Target, PTS EIIA type-4 domain-containing protein from Erysipelotrichales: MIGILLISHGPLAQGLKETYCFFNDESDLLDVLCLQEKDDPADFHEKLSLKCDELDQGDGILIFCDIPGGSPANQAQILQAQRKHDLHIISGCNLIMVLEAYISRNFMDLDALCKHCIAKGRESIMELQLSNVEEADEDAEF

Starting nanobody, numbered sequentially along the chain: QVQLVESGGGLVQPGRSLRLSCAASGYPSGMYGMAWYRQAPGKQRELVASIIGKKYTEYADSVKGRFTISRDNGKNTVYLQMNSLKPEDTAVYYCNVWMSKYWGQGTQVTVSS

Modelled complex:
């Protein structure tokens, strides 16, 4: 089973996991690591490596991060380059990506899952339109 | 191509139970959310039940306490357990994946004496 790791500046990753848990009872192979303002970069990297060791069950790890080029993303790419784990890294994470990853990892390998989550996260980003309420999805509350 | 296949409909007497299934294939968009709808003759299609993830459920007032939506991610299947069926539950039942226009062909449920 593919491991999932959420990483961020501050509490965003924890908030995403807690909101995921609003919809689901299970969080197997789903973990977080939040960079605190005073964290030592070497300490963050060590924690990141340990989380990946715990999450890697032989099918690789999908990592979600907040900002491309930020410290969490950079540390994840450094770890990826060491080739100890099969890692794919997605920046600009939203809740839809996390919900899709947890369900869809049962049906896809890591490369396919990464592409799928990017597509679904982007599709979920839209301006809601009043005129579309009268089409085939009218009366939907979700 | 995404396909949704509903099953488990039939003719039953009032007060009995049915369990509907919806099997999805082809990696449908919006698998995080699925829903059951129904359409009785001469009426508009109405939302019956919805699920986000495995545990967040909502129900139409007319079915609250009688119907239960659930899903099995290992089989990519969503279920509708329908207990204490009434004649007004007679309809074609459809499943739908959120944010996509994918619909199944429906399964008929008829509740009559």
């Amino acid at each position: 089973m593919i491991g999932i790791l959420l990483i961020s500046h501050g509490p965003l990753a924890q908030g995403l996991k807690e909101t995921y848990c609003f919809f689901n009872d299970e969080s197997d192979l789903l973990d977080v690591l939040c960079l605190q303002e005073k964290d030592d970069p070497a300490d963050f990297h060590e924690k990141l490596s340990l989380k990946c060791d715990e999450l890697d069950q032989g099918d690789g790890i999908l990592i979600f991060c907040d900002i491309p080029g930020g410290s969490p993303a950079n540390q994840a790419q450094i770890l990826q380059a060491q080739r100890k784990h099969d890692l794919h890294i997605i920046s600009g994470c939203n809740l839809i990506m996390v919900l899709e990853a947890y369900i869809s990892r049962n049906f896809m390998d890591l490369d396919a899952l990464c592409k799928h989550c990017i597509a679904k996260g982007r599709e979920s980003i839209m301006e809601l339109q009043l005129s579309n309420v009268e089409e085939a999805d009218e009366d939907a509350e979700f | 191509q995404v396909q949704l296949v509903e099953s488990g409909g039939g003719l039953v007497q009032p007060g009995r139970s049915l369990r509907l299934s919806c099997a999805a294939s082809g990696y449908p968009s919006g698998m995080y959310g699925m829903a059951w709808y129904r359409q009785a003759p001469g009426k508009q299609r109405e939302l019956v039940a919805s699920i986000i993830g495995k545990k967040y459920t909502e129900y139409a007032d007319s079915v609250k306490g009688r119907f239960t939506i659930s899903r099995d991610n290992g089989k990519n299947t969503v279920y509708l357990q329908m207990n204490s069926l009434k004649p007004e539950d007679t309809a074609v039942y459809y499943c739908n994946v959120w944010m996509s226009k994918y619909w199944g062909q429906g399964t008929q449920v008829t509740v009559s004496s």

None of these proteins was made or assayed: structures and outcomes alike are computed, and every effect on binding is a prediction.

## Trial 1: Met99Gly/Lys101Asn

Both substitutions fell in CDR3 of the starting nanobody, which served as the first template. The variant was less likely to bind, by the model. In the template, Met99 packed against the target's Ser124, while Lys101 had no steady partner. The variant's placement on the target was uncertain, so its new contacts cannot be read. Glycine has no side chain to replace methionine's, which may have contributed. The template stayed as it was.

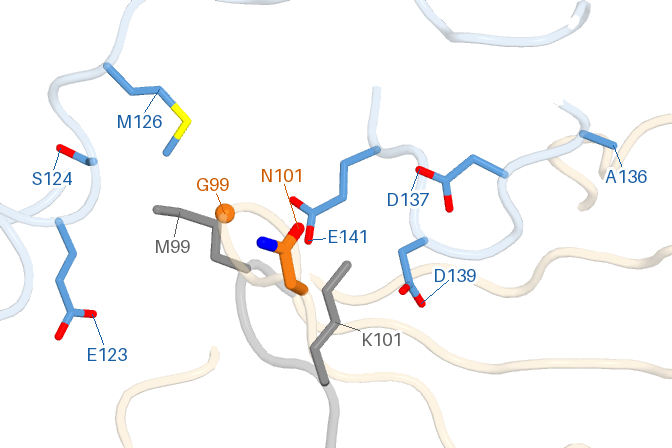
Met99Gly/Lys101Asn near target residues Ser124 and Met126, with the old side chains gray, the new ones orange and the target's residues blue. Throughout, dashed lines are the polar contacts of just the one model drawn; some don't hold up in repeat predictions, and the text doesn't count them.

## Trial 2: Lys55Gly/Tyr56Gln

Two neighbors in CDR2 were replaced together. The modelled interface deteriorated sharply, and the template was kept. Its Lys55 formed a salt bridge with the target's Asp25, a side-chain hydrogen bond to the backbone of Cys21 and a backbone-to-backbone bond with Phe23, and Tyr56 packed on Phe22 and Phe23. No dependable placement emerged for the variant. A likely reason is that the pair removed both a positive charge facing an acid and an aromatic ring facing two others.

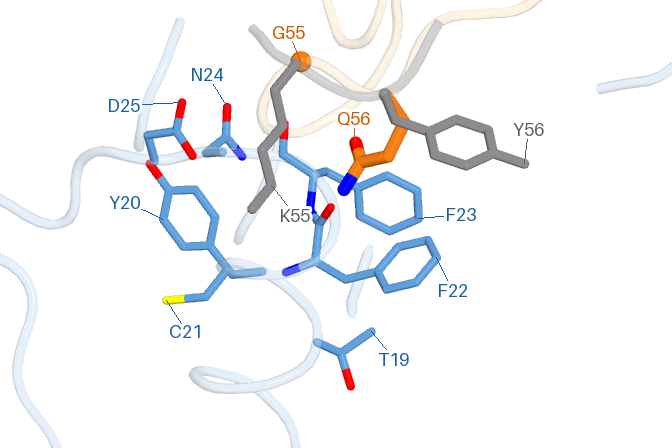
Lys55Gly/Tyr56Gln, laid onto the earlier design's pose, near target residues Cys21, Phe22, Phe23 and Asp25.

## Trial 3: Tyr32Trp/Gly33Leu

These substitutions sat side by side in CDR1. The modelled interface improved, and the variant became the new template. Trp32 kept the packing of Tyr32 on the target's Ile96, Leu99 and Glu100, but its hydrogen bond to Glu100 now came from the side chain rather than the backbone. Leu33 packed on Phe142, where Gly33 had touched nothing steadily. The binder also shifted: Trp98 gained packing on Ile96 and Ser124, while Tyr27, Ser29 and Met31 each lost a hydrogen bond. Added hydrophobic surface probably helped, though the two changes cannot be separated.

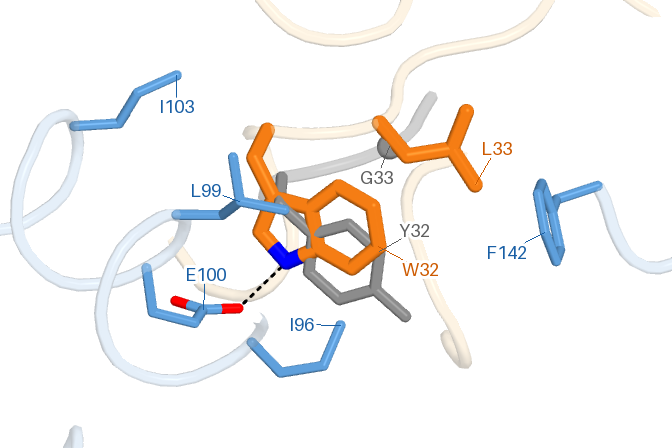
Tyr32Trp/Gly33Leu near target residues Ile96, Leu99, Glu100 and Phe142.

## Trial 4: Met31Tyr/Tyr56Leu

One substitution was in CDR1, the other in CDR2. By the model, this variant was much less likely to bind, so the template did not change. There, Met31 only grazed the target's Ile103, whereas Tyr56 packed on Phe22 and Phe23. The variant again had no trustworthy placement. Leucine is greasy but not aromatic, and may be a poorer partner for the two phenylalanines; the share owed to Tyr31 is unknown.

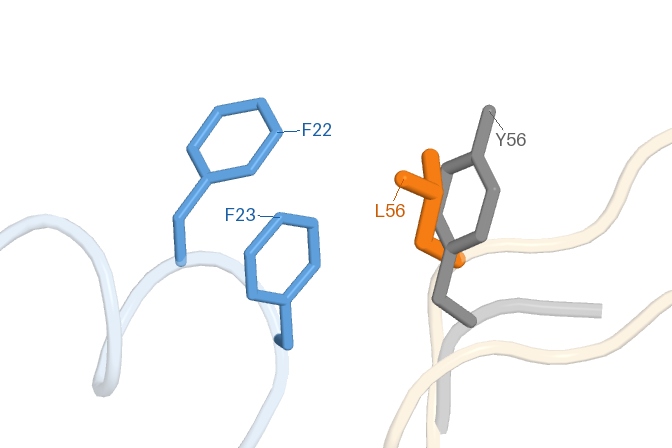
Tyr56Leu near target residues Phe22 and Phe23.

## Trial 5: Tyr27His/Gly53Phe

A CDR1 tyrosine became histidine, and a CDR2 glycine became phenylalanine. The variant was more likely to bind, by the model, and was carried forward as the template. His27 kept the packing of Tyr27 on the target's Met108. Phe53 packed on Tyr20, Phe23, Asn24, Leu99 and Tyr102, where Gly53 had made only slight contact with Phe23 and Asn24. Lys54 lost backbone hydrogen bonds to Phe23 and Asn24. The large aromatic ring's new packing plausibly outweighed that loss.

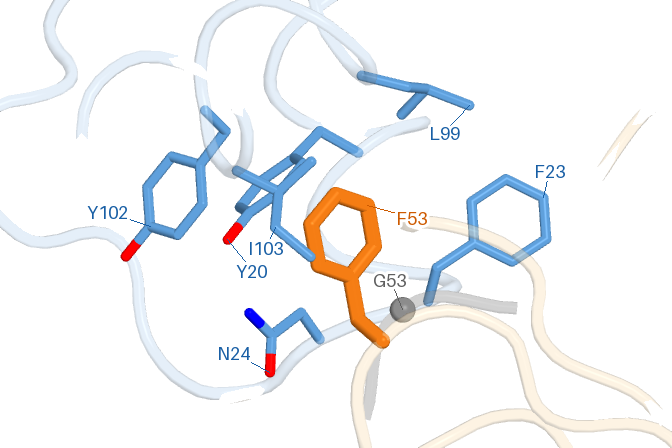
Gly53Phe near target residues Tyr20, Phe23, Asn24, Leu99 and Tyr102.

## Trial 6: Ser29Tyr/Met31Ile

Both substitutions were in CDR1. The modelled interface deteriorated, leaving the template in place. Tyr29 packed on the target's His116 and Lys120 but gave up the hydrogen bond Ser29 had made to Lys120. Ile31 packed on Ile103 and Phe107, more than Met31 had managed, and Phe53 also reached Ile103. The contacts do not explain the decline, since packing grew overall.

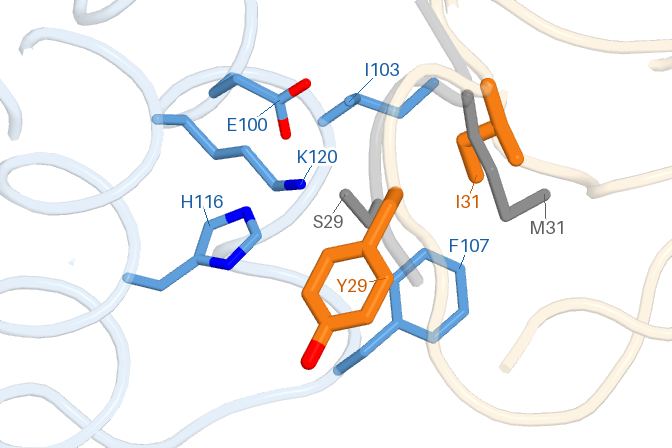
Ser29Tyr/Met31Ile near target residues Ile103, Phe107, His116 and Lys120.

## Trial 7: His27Tyr/Pro28Ile

Position 27 returned to tyrosine, and its CDR1 neighbor became isoleucine. Predicted binding was essentially unchanged, and the template was retained. Tyr27 formed hydrogen bonds to the target's Glu100 and His116 and packed on Ser104, Phe107, Met108 and His116, against Met108 alone for His27. Ile28 lost Pro28's faint touch on Ser104. Why so many added contacts brought no predicted gain is not evident from the model.

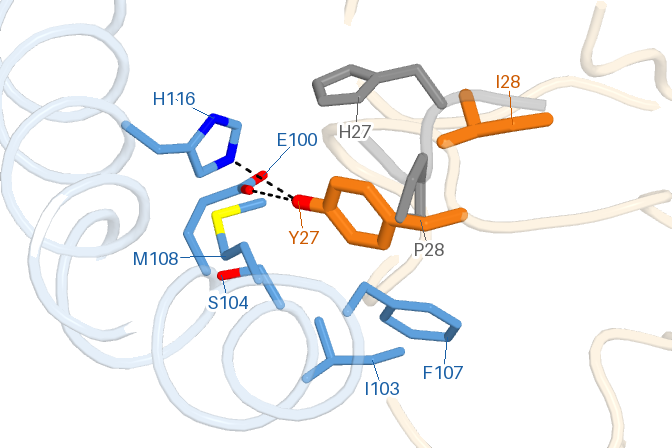
His27Tyr/Pro28Ile, with the old binder laid onto the new pose, near target residues Glu100, Ser104, Phe107, Met108 and His116.

## Trial 8: Leu33Arg/Glu58Asp

This variant combined a CDR1 substitution with one in CDR2. It was less likely to bind, by the model, and was not carried forward. Leu33 and Glu58 had both packed on the target's Phe142. Arg33 made only glancing contact with Glu141 and Phe142, and Asp58 touched nothing steadily. Charged arginine probably suits the phenylalanine less well than leucine does, but the shorter acid at position 58 may share the blame.

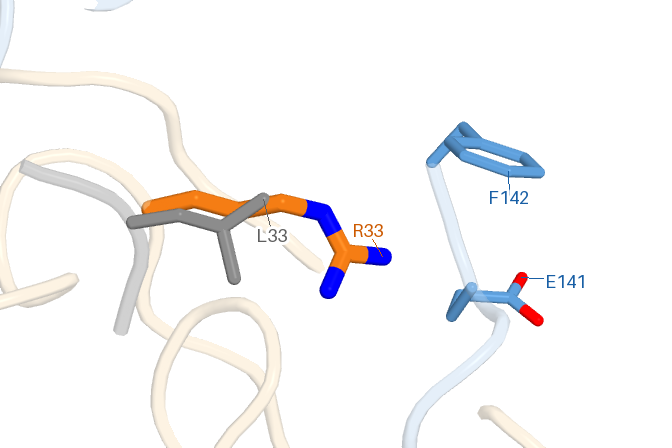
Leu33Arg near target residues Glu141 and Phe142.

## Trial 9: Pro28Phe/Lys55Asn

Here a CDR1 proline became phenylalanine, and the CDR2 lysine became asparagine. The modelled interface deteriorated, so the template stood. Phe28 found no steady contact. Asn55 kept the backbone bond with the target's Phe23 but lost the salt bridge with Asp25, the hydrogen bond to the backbone of Cys21 and the packing on Phe22. His27 gained a hydrogen bond to Ser104, and Ser29 gained packing on Lys120. The loss of positive charge beside Asp25 is a plausible cause.

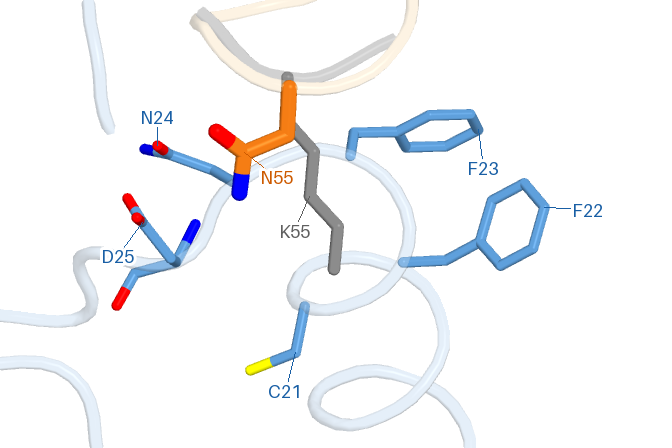
Lys55Asn near target residues Cys21, Phe22, Phe23 and Asp25.

## Trial 10: Phe53Gly/Lys55Asn

Two CDR2 residues changed. The variant was far less likely to bind, by the model, and the template remained. Gly53 only brushed the target's Phe23 and Asn24, losing the packing of Phe53 on Tyr20, Leu99 and Tyr102. Asn55 kept a hydrogen bond to Asp25 but no salt bridge. Lys54 gained backbone bonds to Phe23 and Asn24 and a salt bridge with Glu26, which evidently did not compensate. Losing a large ring and a charge together probably explains the drop.

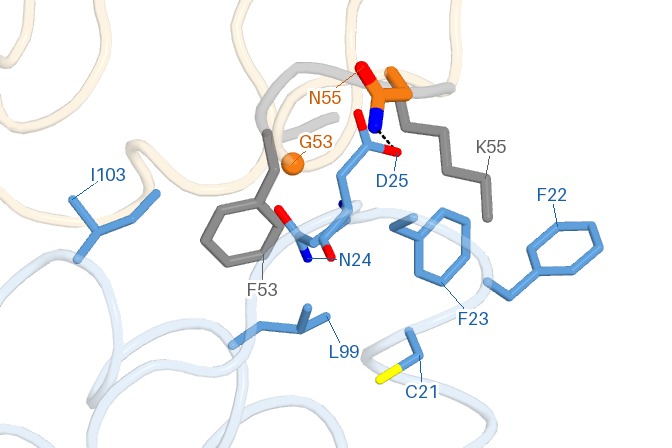
Phe53Gly/Lys55Asn near target residues Phe23, Asn24, Asp25 and Leu99.

## Trial 11: Phe53Val/Tyr56Val

Valine replaced two CDR2 aromatics. Predicted binding fell steeply, and the variant was set aside. Val53 still packed on the target's Phe23 and Asn24 but no longer reached Tyr20, Leu99 or Tyr102. Val56 remained against Phe22 and Phe23, and Lys54 gained a salt bridge with Glu26. Valine is probably too small to fill the space of either ring, though the pair does not show which loss mattered more.

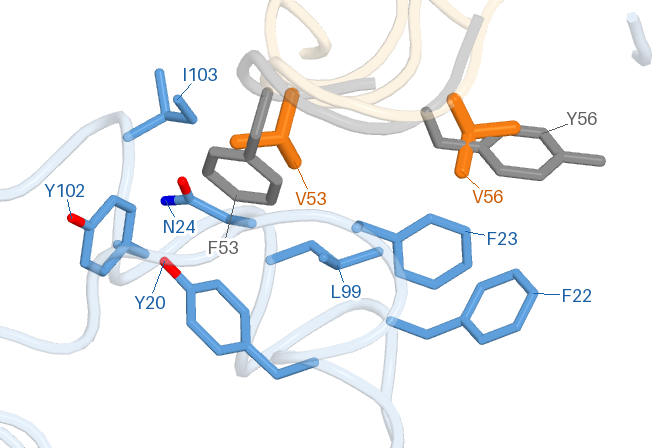
Phe53Val/Tyr56Val near target residues Tyr20, Phe22, Phe23, Leu99 and Tyr102.

## Trial 12: Pro28Ile/Tyr59Phe

One substitution was in CDR1 and one in CDR2. The modelled interface improved, and this variant became the template. Neither new residue made steady contact with the target; Pro28 had only skimmed Ser104, and Tyr59 had touched nothing steadily. Nearby, His27 gained a hydrogen bond to Ser104, and Ser29 packed on Lys120. Those same gains accompanied a worse prediction in trial 9, so the contacts do not account for the improvement.

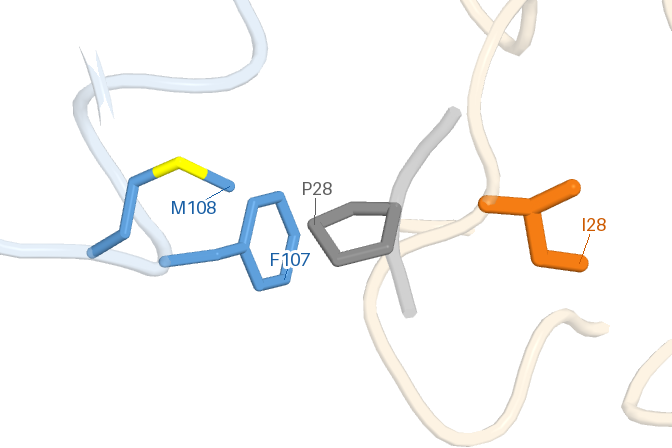
Pro28Ile near target residues Phe107 and Met108.

## Trial 13: Gly30Tyr/Ile52Leu

The changes were in CDR1 and CDR2. The model saw no meaningful difference in binding, and the template was kept. Tyr30 preserved the backbone hydrogen bond of Gly30 to the target's Glu100 and added packing on Lys120 and Glu123, plus a hydrogen bond to Glu123. Leu52 packed on Phe23 as Ile52 had. Ser29 lost its hydrogen bond to Lys120, and Trp98 its packing on Ser124; these losses may have offset the gains.

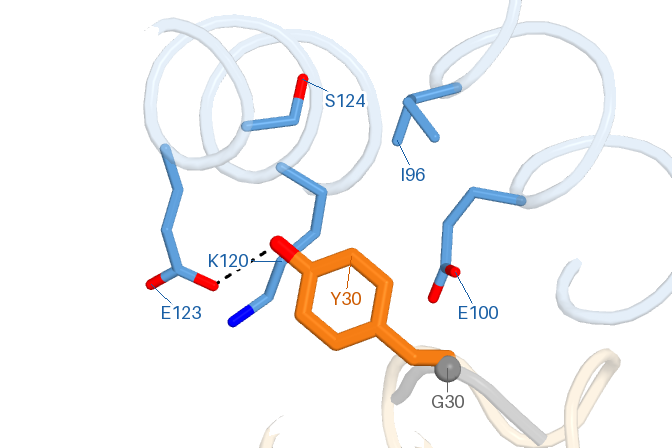
Gly30Tyr near target residues Glu100, Lys120 and Glu123.

## Trial 14: Ser29His/Lys55His

Histidine entered both CDR1 and CDR2. By the model, binding became much less likely, and the template was unchanged. His29 made a hydrogen bond to the target's His116 and packed on it and Lys120. His55 kept a hydrogen bond to and packing on Asp25, but lost the salt bridge, the bonds with Cys21 and Phe23, and the packing on Phe22, Phe23 and Asn24. Histidine, shorter than lysine and often uncharged, was probably a weak substitute.

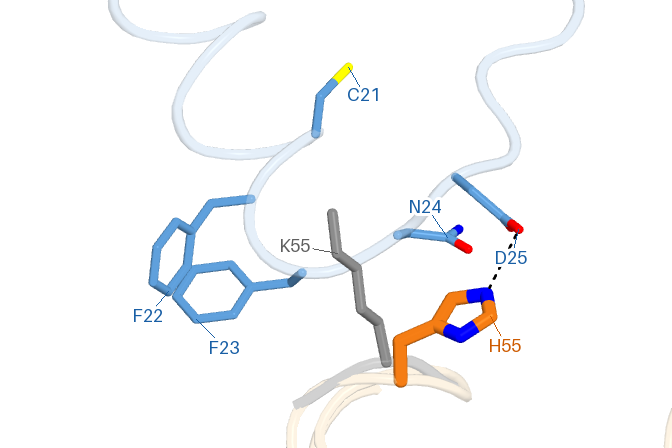
Lys55His near target residues Cys21, Phe22, Phe23, Asn24 and Asp25.

## Trial 15: Phe53Leu/Lys54Asn

Adjacent CDR2 residues were replaced. The variant was less likely to bind, by the model, and the template held. Leu53 kept every packing partner of Phe53 on the target and added Ile103. Asn54 made a hydrogen bond to Glu26 in place of the salt bridge from Lys54, although Lys75 formed a salt bridge with that same acid. Lost aromaticity at position 53 and lost charge at 54 are both possible causes.

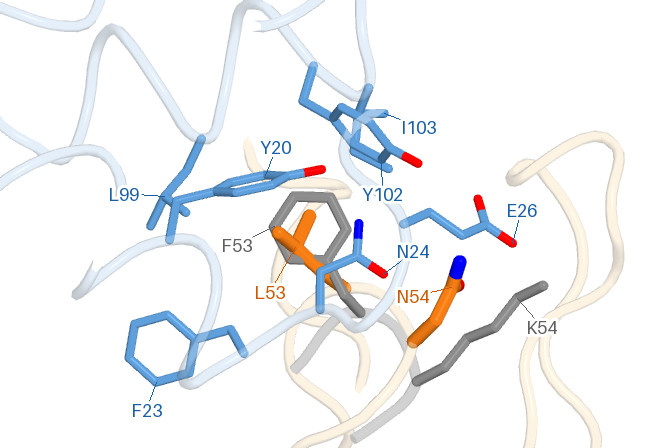
Phe53Leu/Lys54Asn near target residues Tyr20, Phe23, Glu26, Leu99 and Ile103.

## Trial 16: Met31Tyr/Lys54Thr

This pair joined a CDR1 substitution to a CDR2 one. The modelled interface deteriorated, and the variant was dropped. Tyr31 packed on the target's Ile103 but lost the contact Met31 had made with Phe107. Thr54 formed a hydrogen bond to Asn24, while the salt bridge from Lys54 to Glu26 disappeared. Threonine carries no charge to pair with that acid, a likely but not isolated factor.

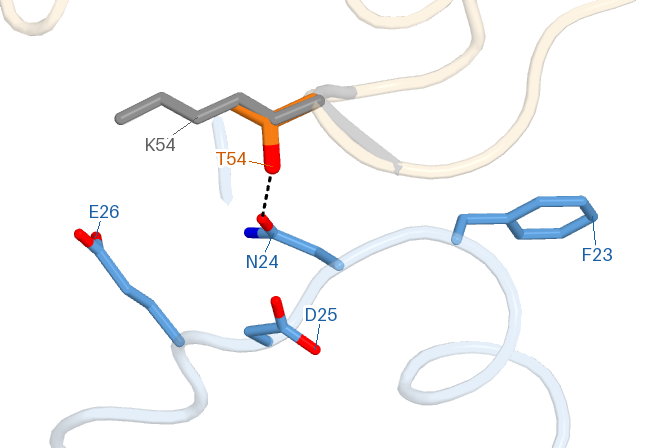
Lys54Thr near target residues Asn24 and Glu26.

## Trial 17: Phe53Tyr/Tyr56Leu

Both changes were in CDR2. This variant was much less likely to bind, by the model, and the template stayed. Tyr53 formed side-chain hydrogen bonds to the backbone of the target's Leu99 and Ile103, yet lost its packing on Phe23. Leu56 still packed on Phe23 but not on Phe22 or Phe142, and Glu58 also left Phe142. The loss of aromatic packing around these phenylalanines may outweigh the new hydrogen bonds.

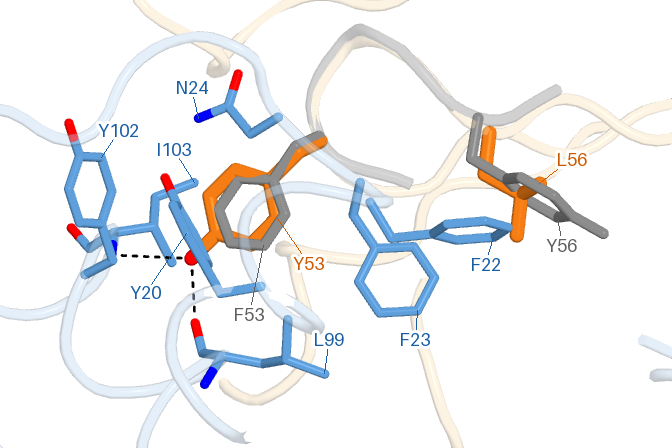
Phe53Tyr/Tyr56Leu near target residues Phe22, Phe23, Leu99 and Ile103.

## Trial 18: Met31Ser/Phe53Leu

A CDR1 methionine became serine, and the CDR2 phenylalanine became leucine. Predicted binding worsened, and the template was not replaced. Ser31 merely grazed the target's Ile103 and lost Phe107, while Leu53 gained Ile103 but lost Tyr102. Small, polar serine probably offers too little hydrophobic surface here, though Leu53 may also have contributed.

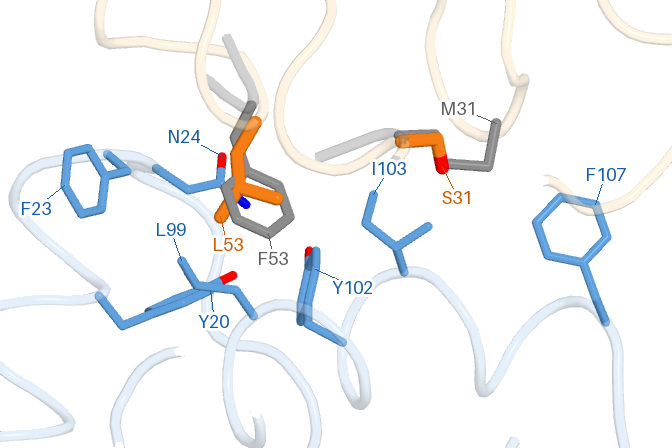
Met31Ser/Phe53Leu near target residues Tyr102, Ile103 and Phe107.

## The resulting design

The best design was the variant from trial 12, which carries Tyr27His, Pro28Ile, Tyr32Trp, Gly33Leu, Gly53Phe and Tyr59Phe. By the model, it was far more likely to bind than the starting nanobody.

Final sequence: QVQLVESGGGLVQPGRSLRLSCAASGHISGMWLMAWYRQAPGKQRELVASIIFKKYTEFADSVKGRFTISRDNGKNTVYLQMNSLKPEDTAVYYCNVWMSKYWGQGTQVTVSS

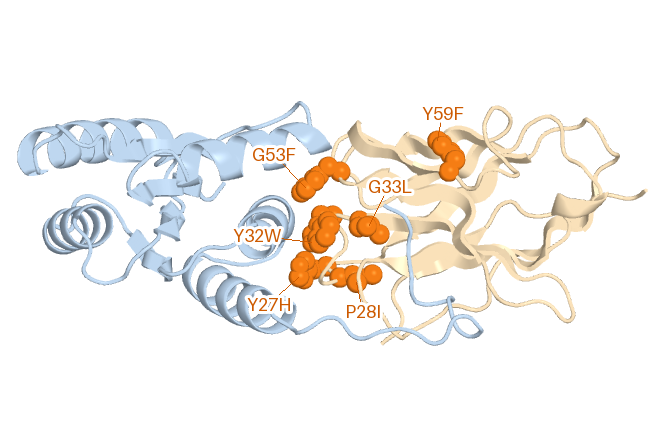
The whole final complex, with the target pale blue, the binder pale orange and the side chains that differ from the start shown as orange spheres.

## What this target wants from a binder

The predictions favor a CDR2 that sets aromatic rings and positive charge against the target's Phe22 to Glu26 stretch. Position 53 favors phenylalanine: variants with glycine, valine, leucine or tyrosine there all did worse. Position 56 favors tyrosine, and every variant that replaced it fell far behind. Lysine is favored at 55, facing Asp25, and at 54, facing Glu26; uncharged replacements accompanied losses even when some hydrogen bonds survived. All these substitutions came in pairs, so their separate costs remain uncertain.

In CDR1, the predictions favor tryptophan at 32 against Ile96, Leu99 and Glu100, and leucine at 33 against Phe142, where arginine did worse alongside a change at 58. Methionine at 31 and serine at 29 were the best choices tried, again judged only from pairs. Position 27 accepted histidine or tyrosine, and tyrosine at 30 with leucine at 52 was tolerated. The benefit of isoleucine at 28 with phenylalanine at 59 remains unexplained.

What to avoid, on these predictions, is shrinking the CDR2 aromatics, removing its lysines, or counting contacts gained elsewhere as compensation for either.